# Shaping a minibinder against an ArnR1-like winged helix domain

The surface covered by the binder was largely helical, a stretch of aromatic and aliphatic side chains interspersed with arginines and glutamates. It belonged to an ArnR1-like winged helix-turn-helix domain-containing protein from Methanosarcinales.

Target sequence: MRDLIITSNRNYNGDILRKDRSRWEIVQDLLKVTKEEKKVKKTRIMQGAYLDWRNFQRYFVFLLEEGLIENCDSNCYEITKRGEELIRRLDQVDEILNRKV

Starting binder, 79 residues: MSEEEEELIEAIAIFVRVQLFGAVSEGDPDAERKAREHRAISEDFRRELEEARRRGASLAEIIRITRRAARRILAADAQ

Computed backbone of the complex, before any changes:
Amino acid sequence: MRDLIITSNRNYNGDILRKDRSRWEIVQDLLKVTKEEKKVKKTRIMQGAYLDWRNFQRYFVFLLEEGLIENCDSNCYEITKRGEELIRRLDQVDEILNRKV
Amino acid sequence: MSEEEEELIEAIAIFVRVQLFGAVSEGDPDAERKAREHRAISEDFRRELEEARRRGASLAEIIRITRRAARRILAADAQ
Repeated sequence: MRDLIITSNRNYNGDILRKDRSRWEIVQDLLKVTKEEKKVKKTRIMQGAYLDWRNFQRYFVFLLEEGLIENCDSNCYEITKRGEELIRRLDQVDEILNRKV
Repeated sequence: MSEEEEELIEAIAIFVRVQLFGAVSEGDPDAERKAREHRAISEDFRRELEEARRRGASLAEIIRITRRAARRILAADAQ
């Protein structure tokens, strides 16, 4: 049933084919989703970042261990101060490191 | 050192840890060995970065340290 909805959209087809984002891009997407909603469920973060469960779980644990997101309640998460600082620097880091690394 | 520079340096350090984390899948049969190698690279990088910051190294030098660490990660993954 859900597959029929996906196949009806050209943009979704292109998005499905480019799921090999860089690790850095994936981190950006996860942090952005978490920041926008402030108190967000784990599954919503996964869905908003277009990750399957296995990849998502690895990244999610990493974000928690780095202190970029934190648990605010039994099933909610929010971005930390450190996570917000990182979001502010993402473009600068990309610019520095993408310039002929 | 300025507050802006400190935030950028920390972001660069996180970038390296993102590369280290994502280079090894936990489902990989060699995951534990690769994780150990990556941890060693991470420790060397952190120590080198702290040393550079302590002596007031330029941002350009910090970027060079970062790129060296990234190259080591790629080499370790090629095993």

All structures and outcomes here were computed, with no affinity measurements behind them. Each round mutated the binder and compared the variant with the running best, initially the starting design.

## Round 1: Phe15Leu and Ala23Pro

Phe15, in the binder's first helix, lay against target Trp24, Val93 and Leu97, while the binder's loop residue Ala23 only grazed target Arg23. The pair was predicted to be strongly deleterious. The variant could not be placed reliably on the target. Lost aromatic bulk or a stiffened loop could have been responsible.

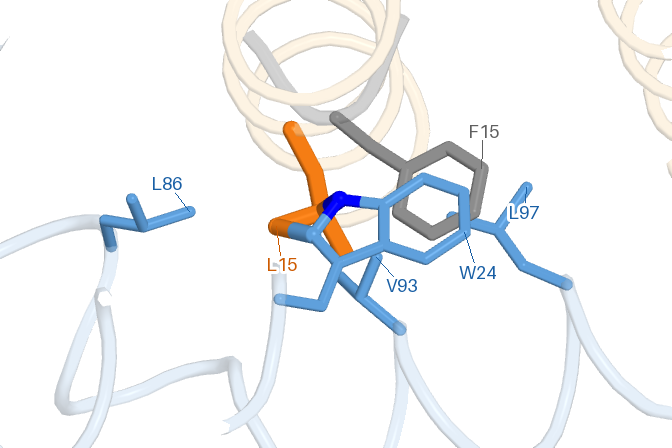
Phe15Leu beside target Trp24, Val93 and Leu97, with the old side chain gray, the new one orange and target residues blue. The close-ups each come from a single predicted structure, whose polar contacts are dashed; the text counts only contacts that most of the models share.

## Round 2: Gln19Glu and Arg67Met

Gln19, in the first helix, brushed target Arg23 and Trp24. Arg67, in the third, hydrogen-bonded to the backbone of target Arg99 and rested on Val101. The calculation heavily disfavored the variant. No dependable binding geometry emerged. Methionine cannot donate arginine's side-chain hydrogen bonds, although the added negative charge might also have mattered.

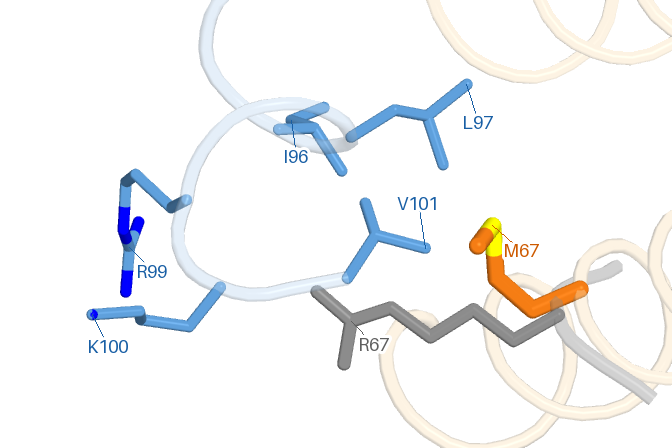
Arg67Met, laid onto the earlier design's pose, near target Ile96, Arg99 and Val101.

## Round 3: Phe15Leu

This time only Phe15 changed, at its site against target Trp24, Val93 and Leu97. The modelled interaction became much weaker. The binder's placement was again uncertain, so this mutation sufficed without the proline. Leucine is hydrophobic but smaller, and probably could not replace the ring's broad, flat surface.

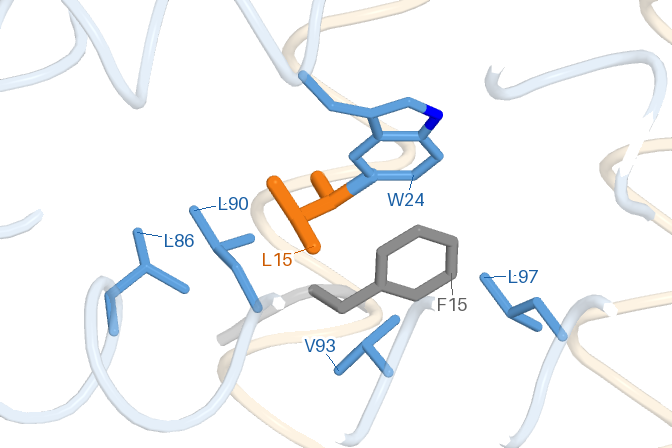
Phe15Leu among target Trp24, Leu86, Val93 and Leu97.

## Round 4: Ala76Val and Asp77Glu

Neither third-helix residue had a persistent contact with the target. Together the mutations were predicted to be beneficial, and the variant became the running best. Glu77 formed a salt bridge with target Arg23, plausibly because its extra methylene extended the carboxylate's reach. Binder Phe21 also gained a backbone hydrogen bond to that arginine. Val76 made no lasting contact, but the two contributions were not separated.

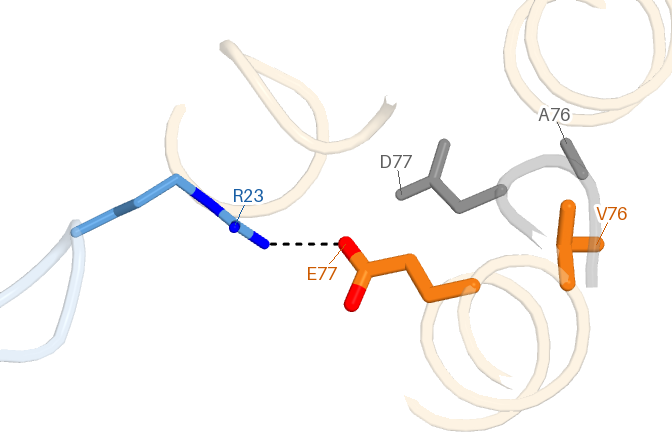
Asp77Glu and Ala76Val, shown with target Arg23.

## Round 5: Phe15Leu and Phe21Ala

Phe15 now touched target Asn98 as well as its earlier partners. Phe21, further along the first helix, met target Arg58, Tyr59 and Phe62, besides its backbone bond to Arg23. The double mutant was far inferior by the score. It had no trustworthy pose. Since Phe15Leu alone had done this before, the result revealed little about Phe21Ala.

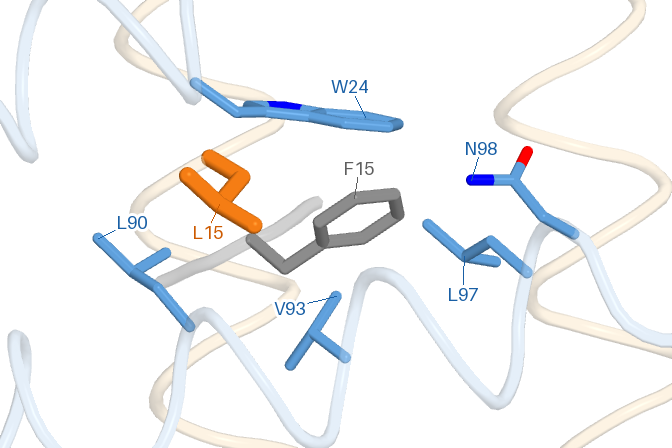
Phe15Leu near target Trp24, Val93, Leu97 and Asn98.

## Round 6: Val18Leu

Val18, in the first helix, nestled among target Arg23, Trp24, Val27 and Phe62, with a backbone hydrogen bond to Arg23. The calculation disfavored leucine. It kept those neighbors and reached target Tyr59, but lost the hydrogen bond. Binder Phe21 lost its links to Tyr59 and Arg23, while Gly22 gained a backbone bond to Arg23. The longer side chain probably shifted the helix in an already snug site.

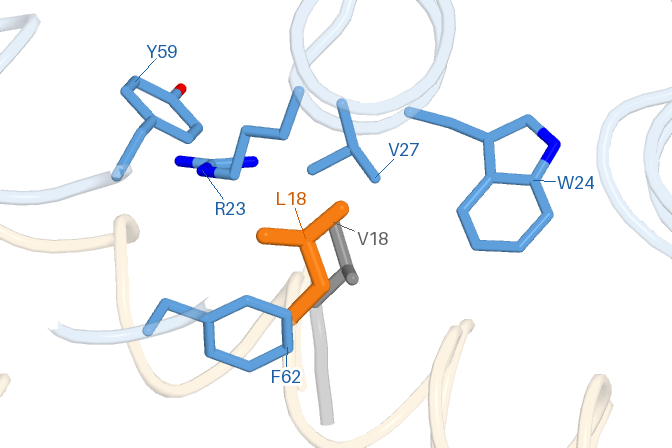
Val18Leu among target Arg23, Trp24, Val27, Tyr59 and Phe62.

## Round 7: Phe15Leu

The single mutation was next made in the design carrying Val76 and Glu77, where Phe15 contacted target Trp24, Val93, Leu97 and Asn98. The predicted effect was severely deleterious. No reliable pose was found, suggesting that the new salt bridge could not make up for the missing ring.

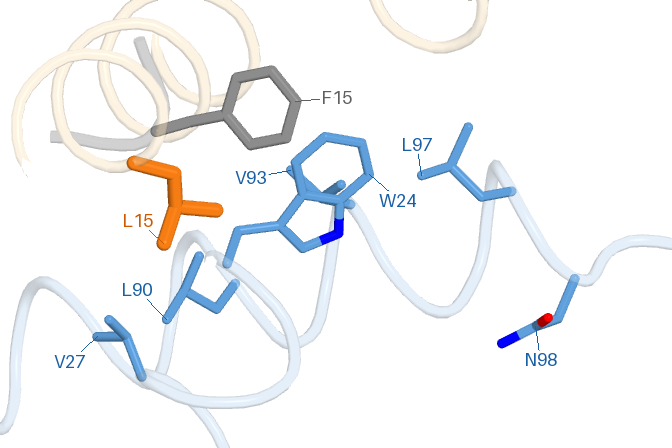
Phe15Leu with target Trp24, Val93, Leu97 and Asn98.

## Round 8: Ile14Val

Ile14, in the first helix, leaned on target Leu68 and Leu86. Shortening it was predicted to be neutral, and the running best stood. Valine retained Leu86 but lost Leu68, and binder Glu10 no longer pressed against target Arg82. Those contacts apparently contributed little.

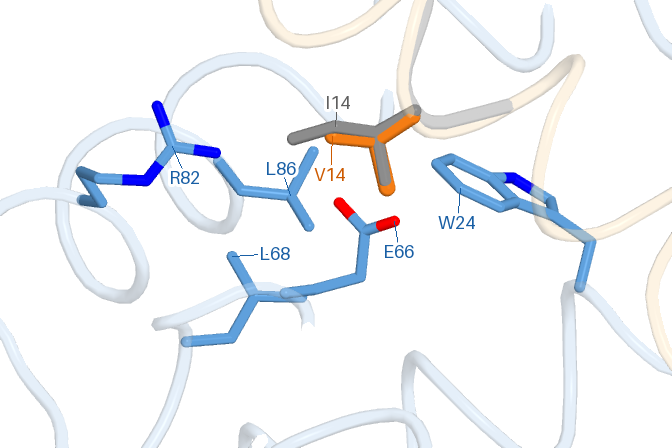
Ile14Val near target Leu68, Arg82 and Leu86.

## Round 9: Glu4Phe and Thr66Ile

Glu4, early in the first helix, touched target Arg89, and Thr66, in the third, touched target Leu97. The modelled interaction weakened greatly. Phe4 met Arg89 and Gln92, but Ile66 had no stable partner. Binder Ala11, Ile12 and Phe15 lost contact with target Arg89, Leu97 and Val93, respectively. Either larger side chain may have pushed the binder away from this target helix.

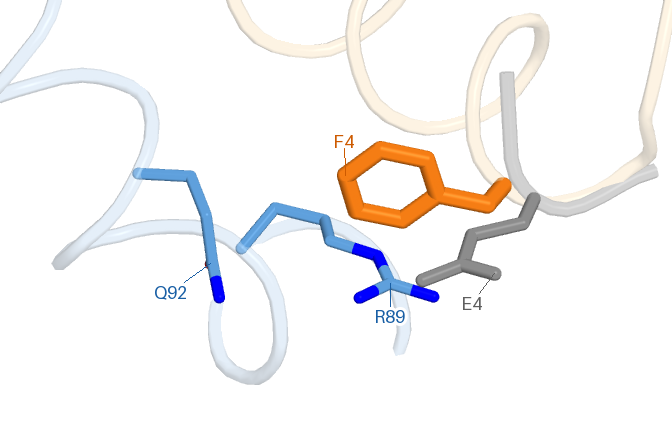
Glu4Phe beside target Arg89 and Gln92.

## Round 10: Thr66Ile and Arg67Tyr

In the running best, Thr66 lay against target Leu97, and Arg67 hydrogen-bonded to the backbone of target Ile96. This pair was strongly disfavored by the calculation. Neither replacement held a contact, and binder Val18 lost its backbone bond to Arg23. Ala11 and Ile12 lost the same partners as in round 9, casting suspicion on the shared Thr66Ile, though losing the arginine may also have hurt.

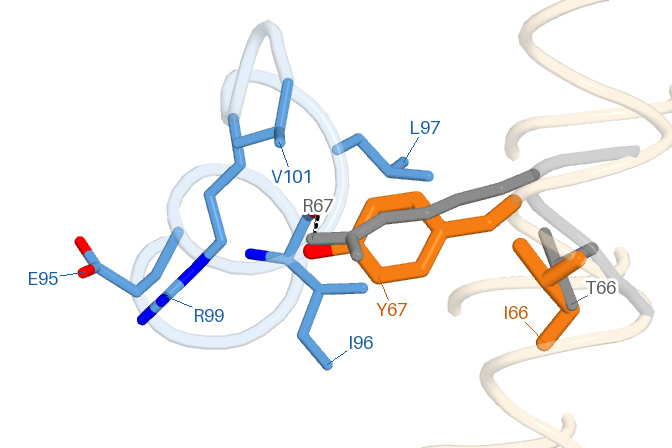
Arg67Tyr and Thr66Ile near target Ile96, Leu97 and Arg99.

## Round 11: Ile63Val and Ala70Leu

In the third helix, Ile63 contacted target Ile96, whereas Ala70 had no regular partner. The variant was superior by the score and became the running best. Val63 still met Ile96, and Leu70 reached target Leu97. Trimming one side chain and extending the other may have improved the hydrophobic fit, but neither was tested alone.

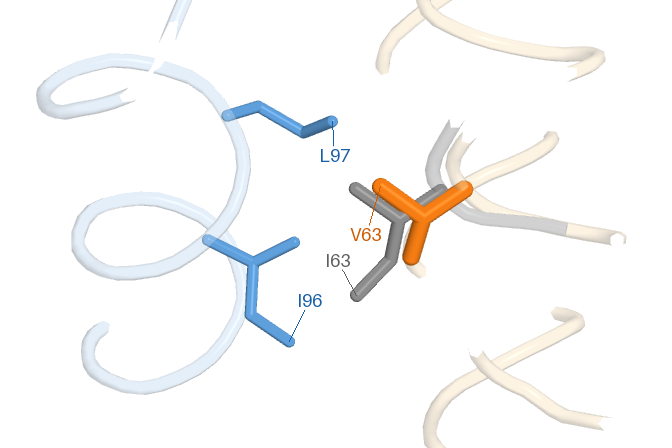
Ile63Val beside target Ile96 and Leu97.

## Round 12: Ala11Arg and Val18Ile

Ala11, in the first helix, sat against target Arg89. Val18 occupied its site among target Arg23, Trp24, Val27 and Phe62. The mutations were predicted to be highly deleterious. Arg11 formed a salt bridge with target Glu85 but put positive charge beside Arg89, and binder Glu7 lost its salt bridge to target Arg88. Ile18 kept valine's neighbors but not its backbone bond to Arg23. Repulsion, crowding or both could explain the loss.

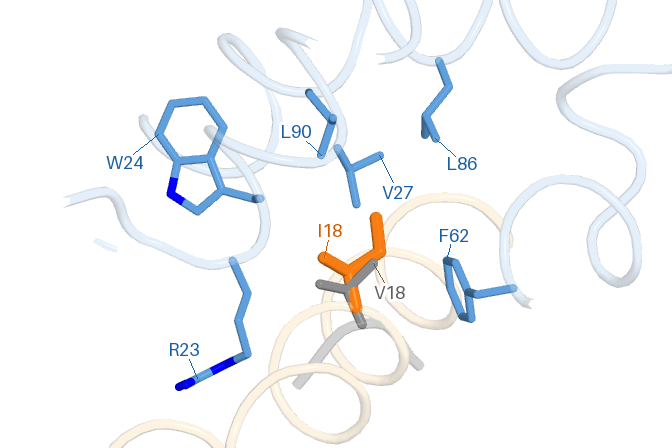
Val18Ile among target Arg23, Trp24, Val27 and Phe62.

## Round 13: Phe21Ala

The ring of Phe21 lay across target Arg58, Tyr59 and Phe62. Removing it strengthened the modelled interaction, giving a new running best. Ala21 touched only Phe62, but binder Ile12, Gln19 and Val24 gained contacts with target Val93, Arg23 and Arg58, respectively. Binder Leu70 no longer reached Leu97. The ring may have been keeping the rest of the binder from settling closer.

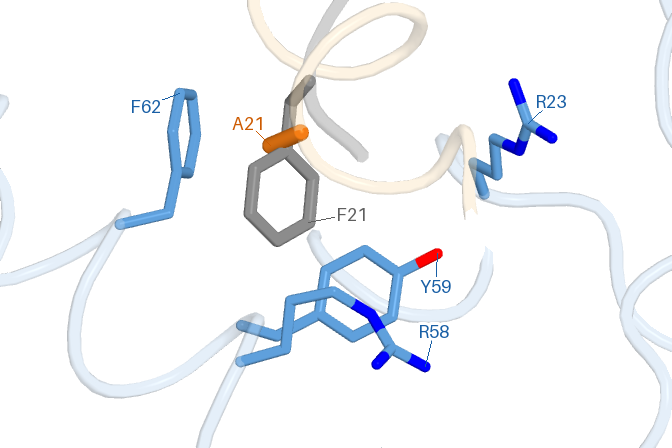
Phe21Ala near target Arg58, Tyr59 and Phe62.

## Round 14: Gln19Glu

Gln19 now rested against target Arg23 and made a backbone hydrogen bond to it. The score was essentially unchanged, so glutamine stayed. Glu19 kept both interactions and added a salt bridge, while binder Glu26 lost close contact with target Arg54. Because Glu77 already paired with Arg23, another carboxylate perhaps added little. This tolerance pointed toward Arg67Met as the problem in round 2, although the background differed.

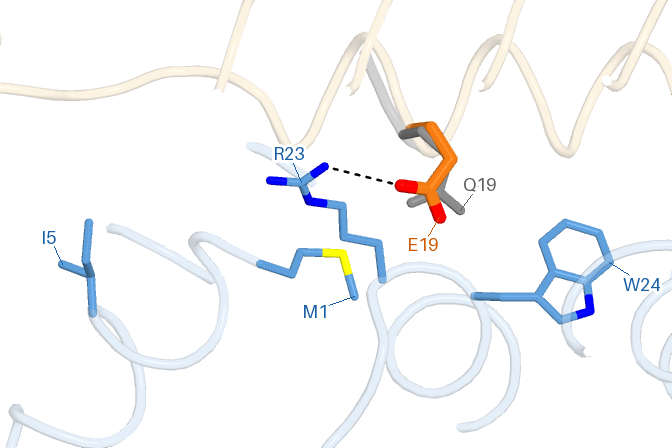
Gln19Glu beside target Arg23 and Trp24.

## Round 15: Phe15Leu and Val18Leu

Both residues touched target Trp24, with Phe15 also meeting Val93 and Leu97, and Val18 meeting Arg23, Val27 and Phe62. The variant proved far inferior by the score. Leu15 lost Val93, Leu18 again reached Tyr59, and binder Ala11 and Arg17 lost target Arg89 and Phe62, respectively. Extra bulk at one position apparently could not compensate for less at the other.

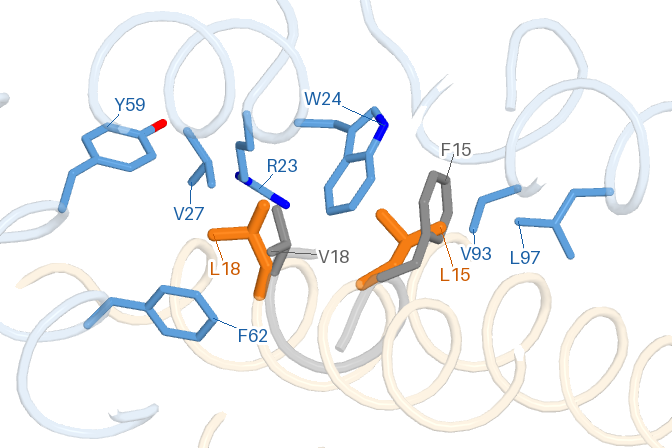
Val18Leu and Phe15Leu around target Trp24, Tyr59, Val93 and Leu97.

## Round 16: Phe15Leu

Phe15, still against target Trp24, Val93 and Leu97, was now mutated alone in the design carrying Ala21. The modelled interaction got weaker, though less drastically than in rounds 3 and 7. Leucine retained the same partners, so their identity did not explain the decline. It presumably filled the space between them less completely.

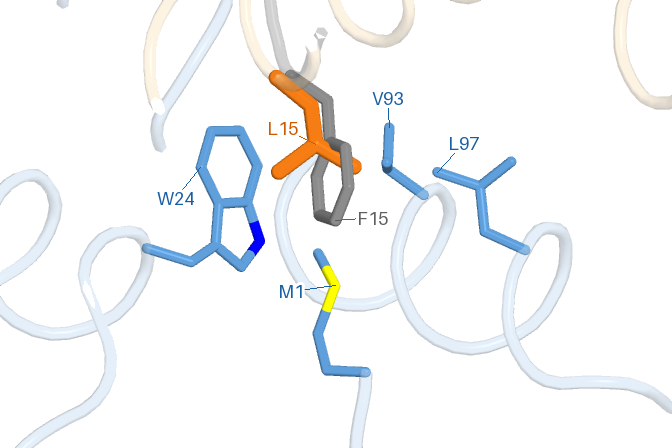
Phe15Leu against target Trp24, Val93 and Leu97.

## Round 17: Val18Tyr and Glu77Trp

Val18 sat among target Arg23, Trp24, Val27 and Phe62, and Glu77 supplied a salt bridge to Arg23. The calculation disfavored the pair by a wide margin. The complex could not be modelled with confidence. Tyrosine probably overfilled the valine site, and tryptophan removed the complementary charge, but their effects were not separated.

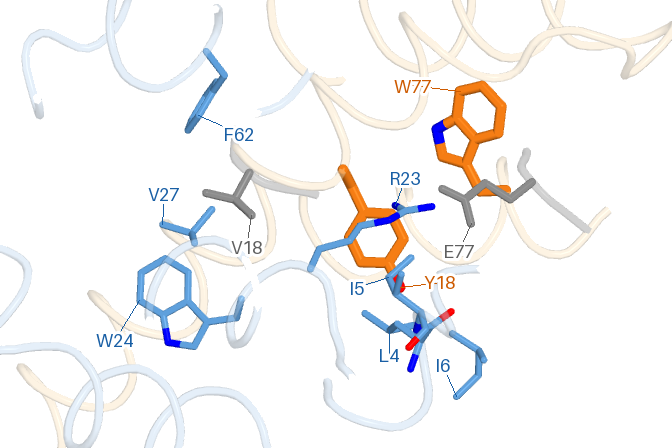
Val18Tyr and Glu77Trp, laid onto the earlier design's pose, near target Arg23, Trp24, Val27 and Phe62.

## The final design and what the target wants

The overall best came from round 13 and carried Phe21Ala, Ile63Val, Ala70Leu, Ala76Val and Asp77Glu. It was far superior to the start by the score, with a confidently predicted interface.

Final binder: MSEEEEELIEAIAIFVRVQLAGAVSEGDPDAERKAREHRAISEDFRRELEEARRRGASLAEIVRITRRALRRILAVEAQ

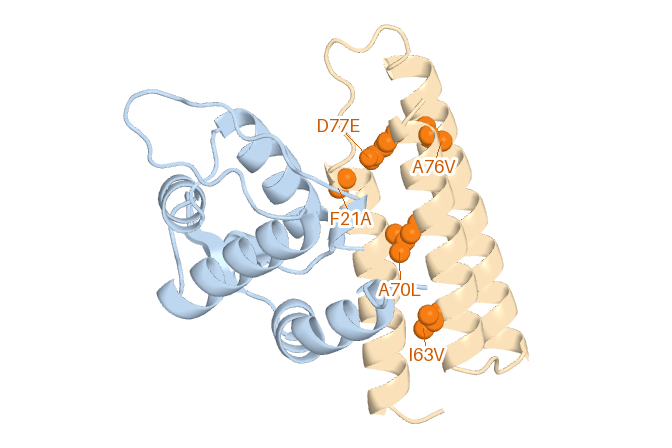
The final complex, with the target pale blue, the binder pale orange and side chains differing from the start as orange spheres.

The predictions favored a hydrophobic center carried by the binder's first helix: phenylalanine at 15 against target Trp24, Val93 and Leu97, compact valine at 18 beside Val27 and Phe62, and small alanine at 21. Position 14 accepted isoleucine or valine. From the third helix, binder Val63 and Thr66 covered target Ile96 and Leu97, while Arg67 hydrogen-bonded to the nearby target backbone.

Around this center, the favored design met target charges with opposite ones. Binder Glu7 paired with Arg88 and Arg89, Glu10 with Arg82, Glu26 with Arg54, Glu77 with Arg23, and Arg17 with Glu66.

The clearest changes to avoid, according to the predictions, were leucine at binder position 15 and extra bulk at 18. Arginine at 11, isoleucine at 66 and replacement of Arg67 also appeared only in disfavored variants, though always alongside another mutation.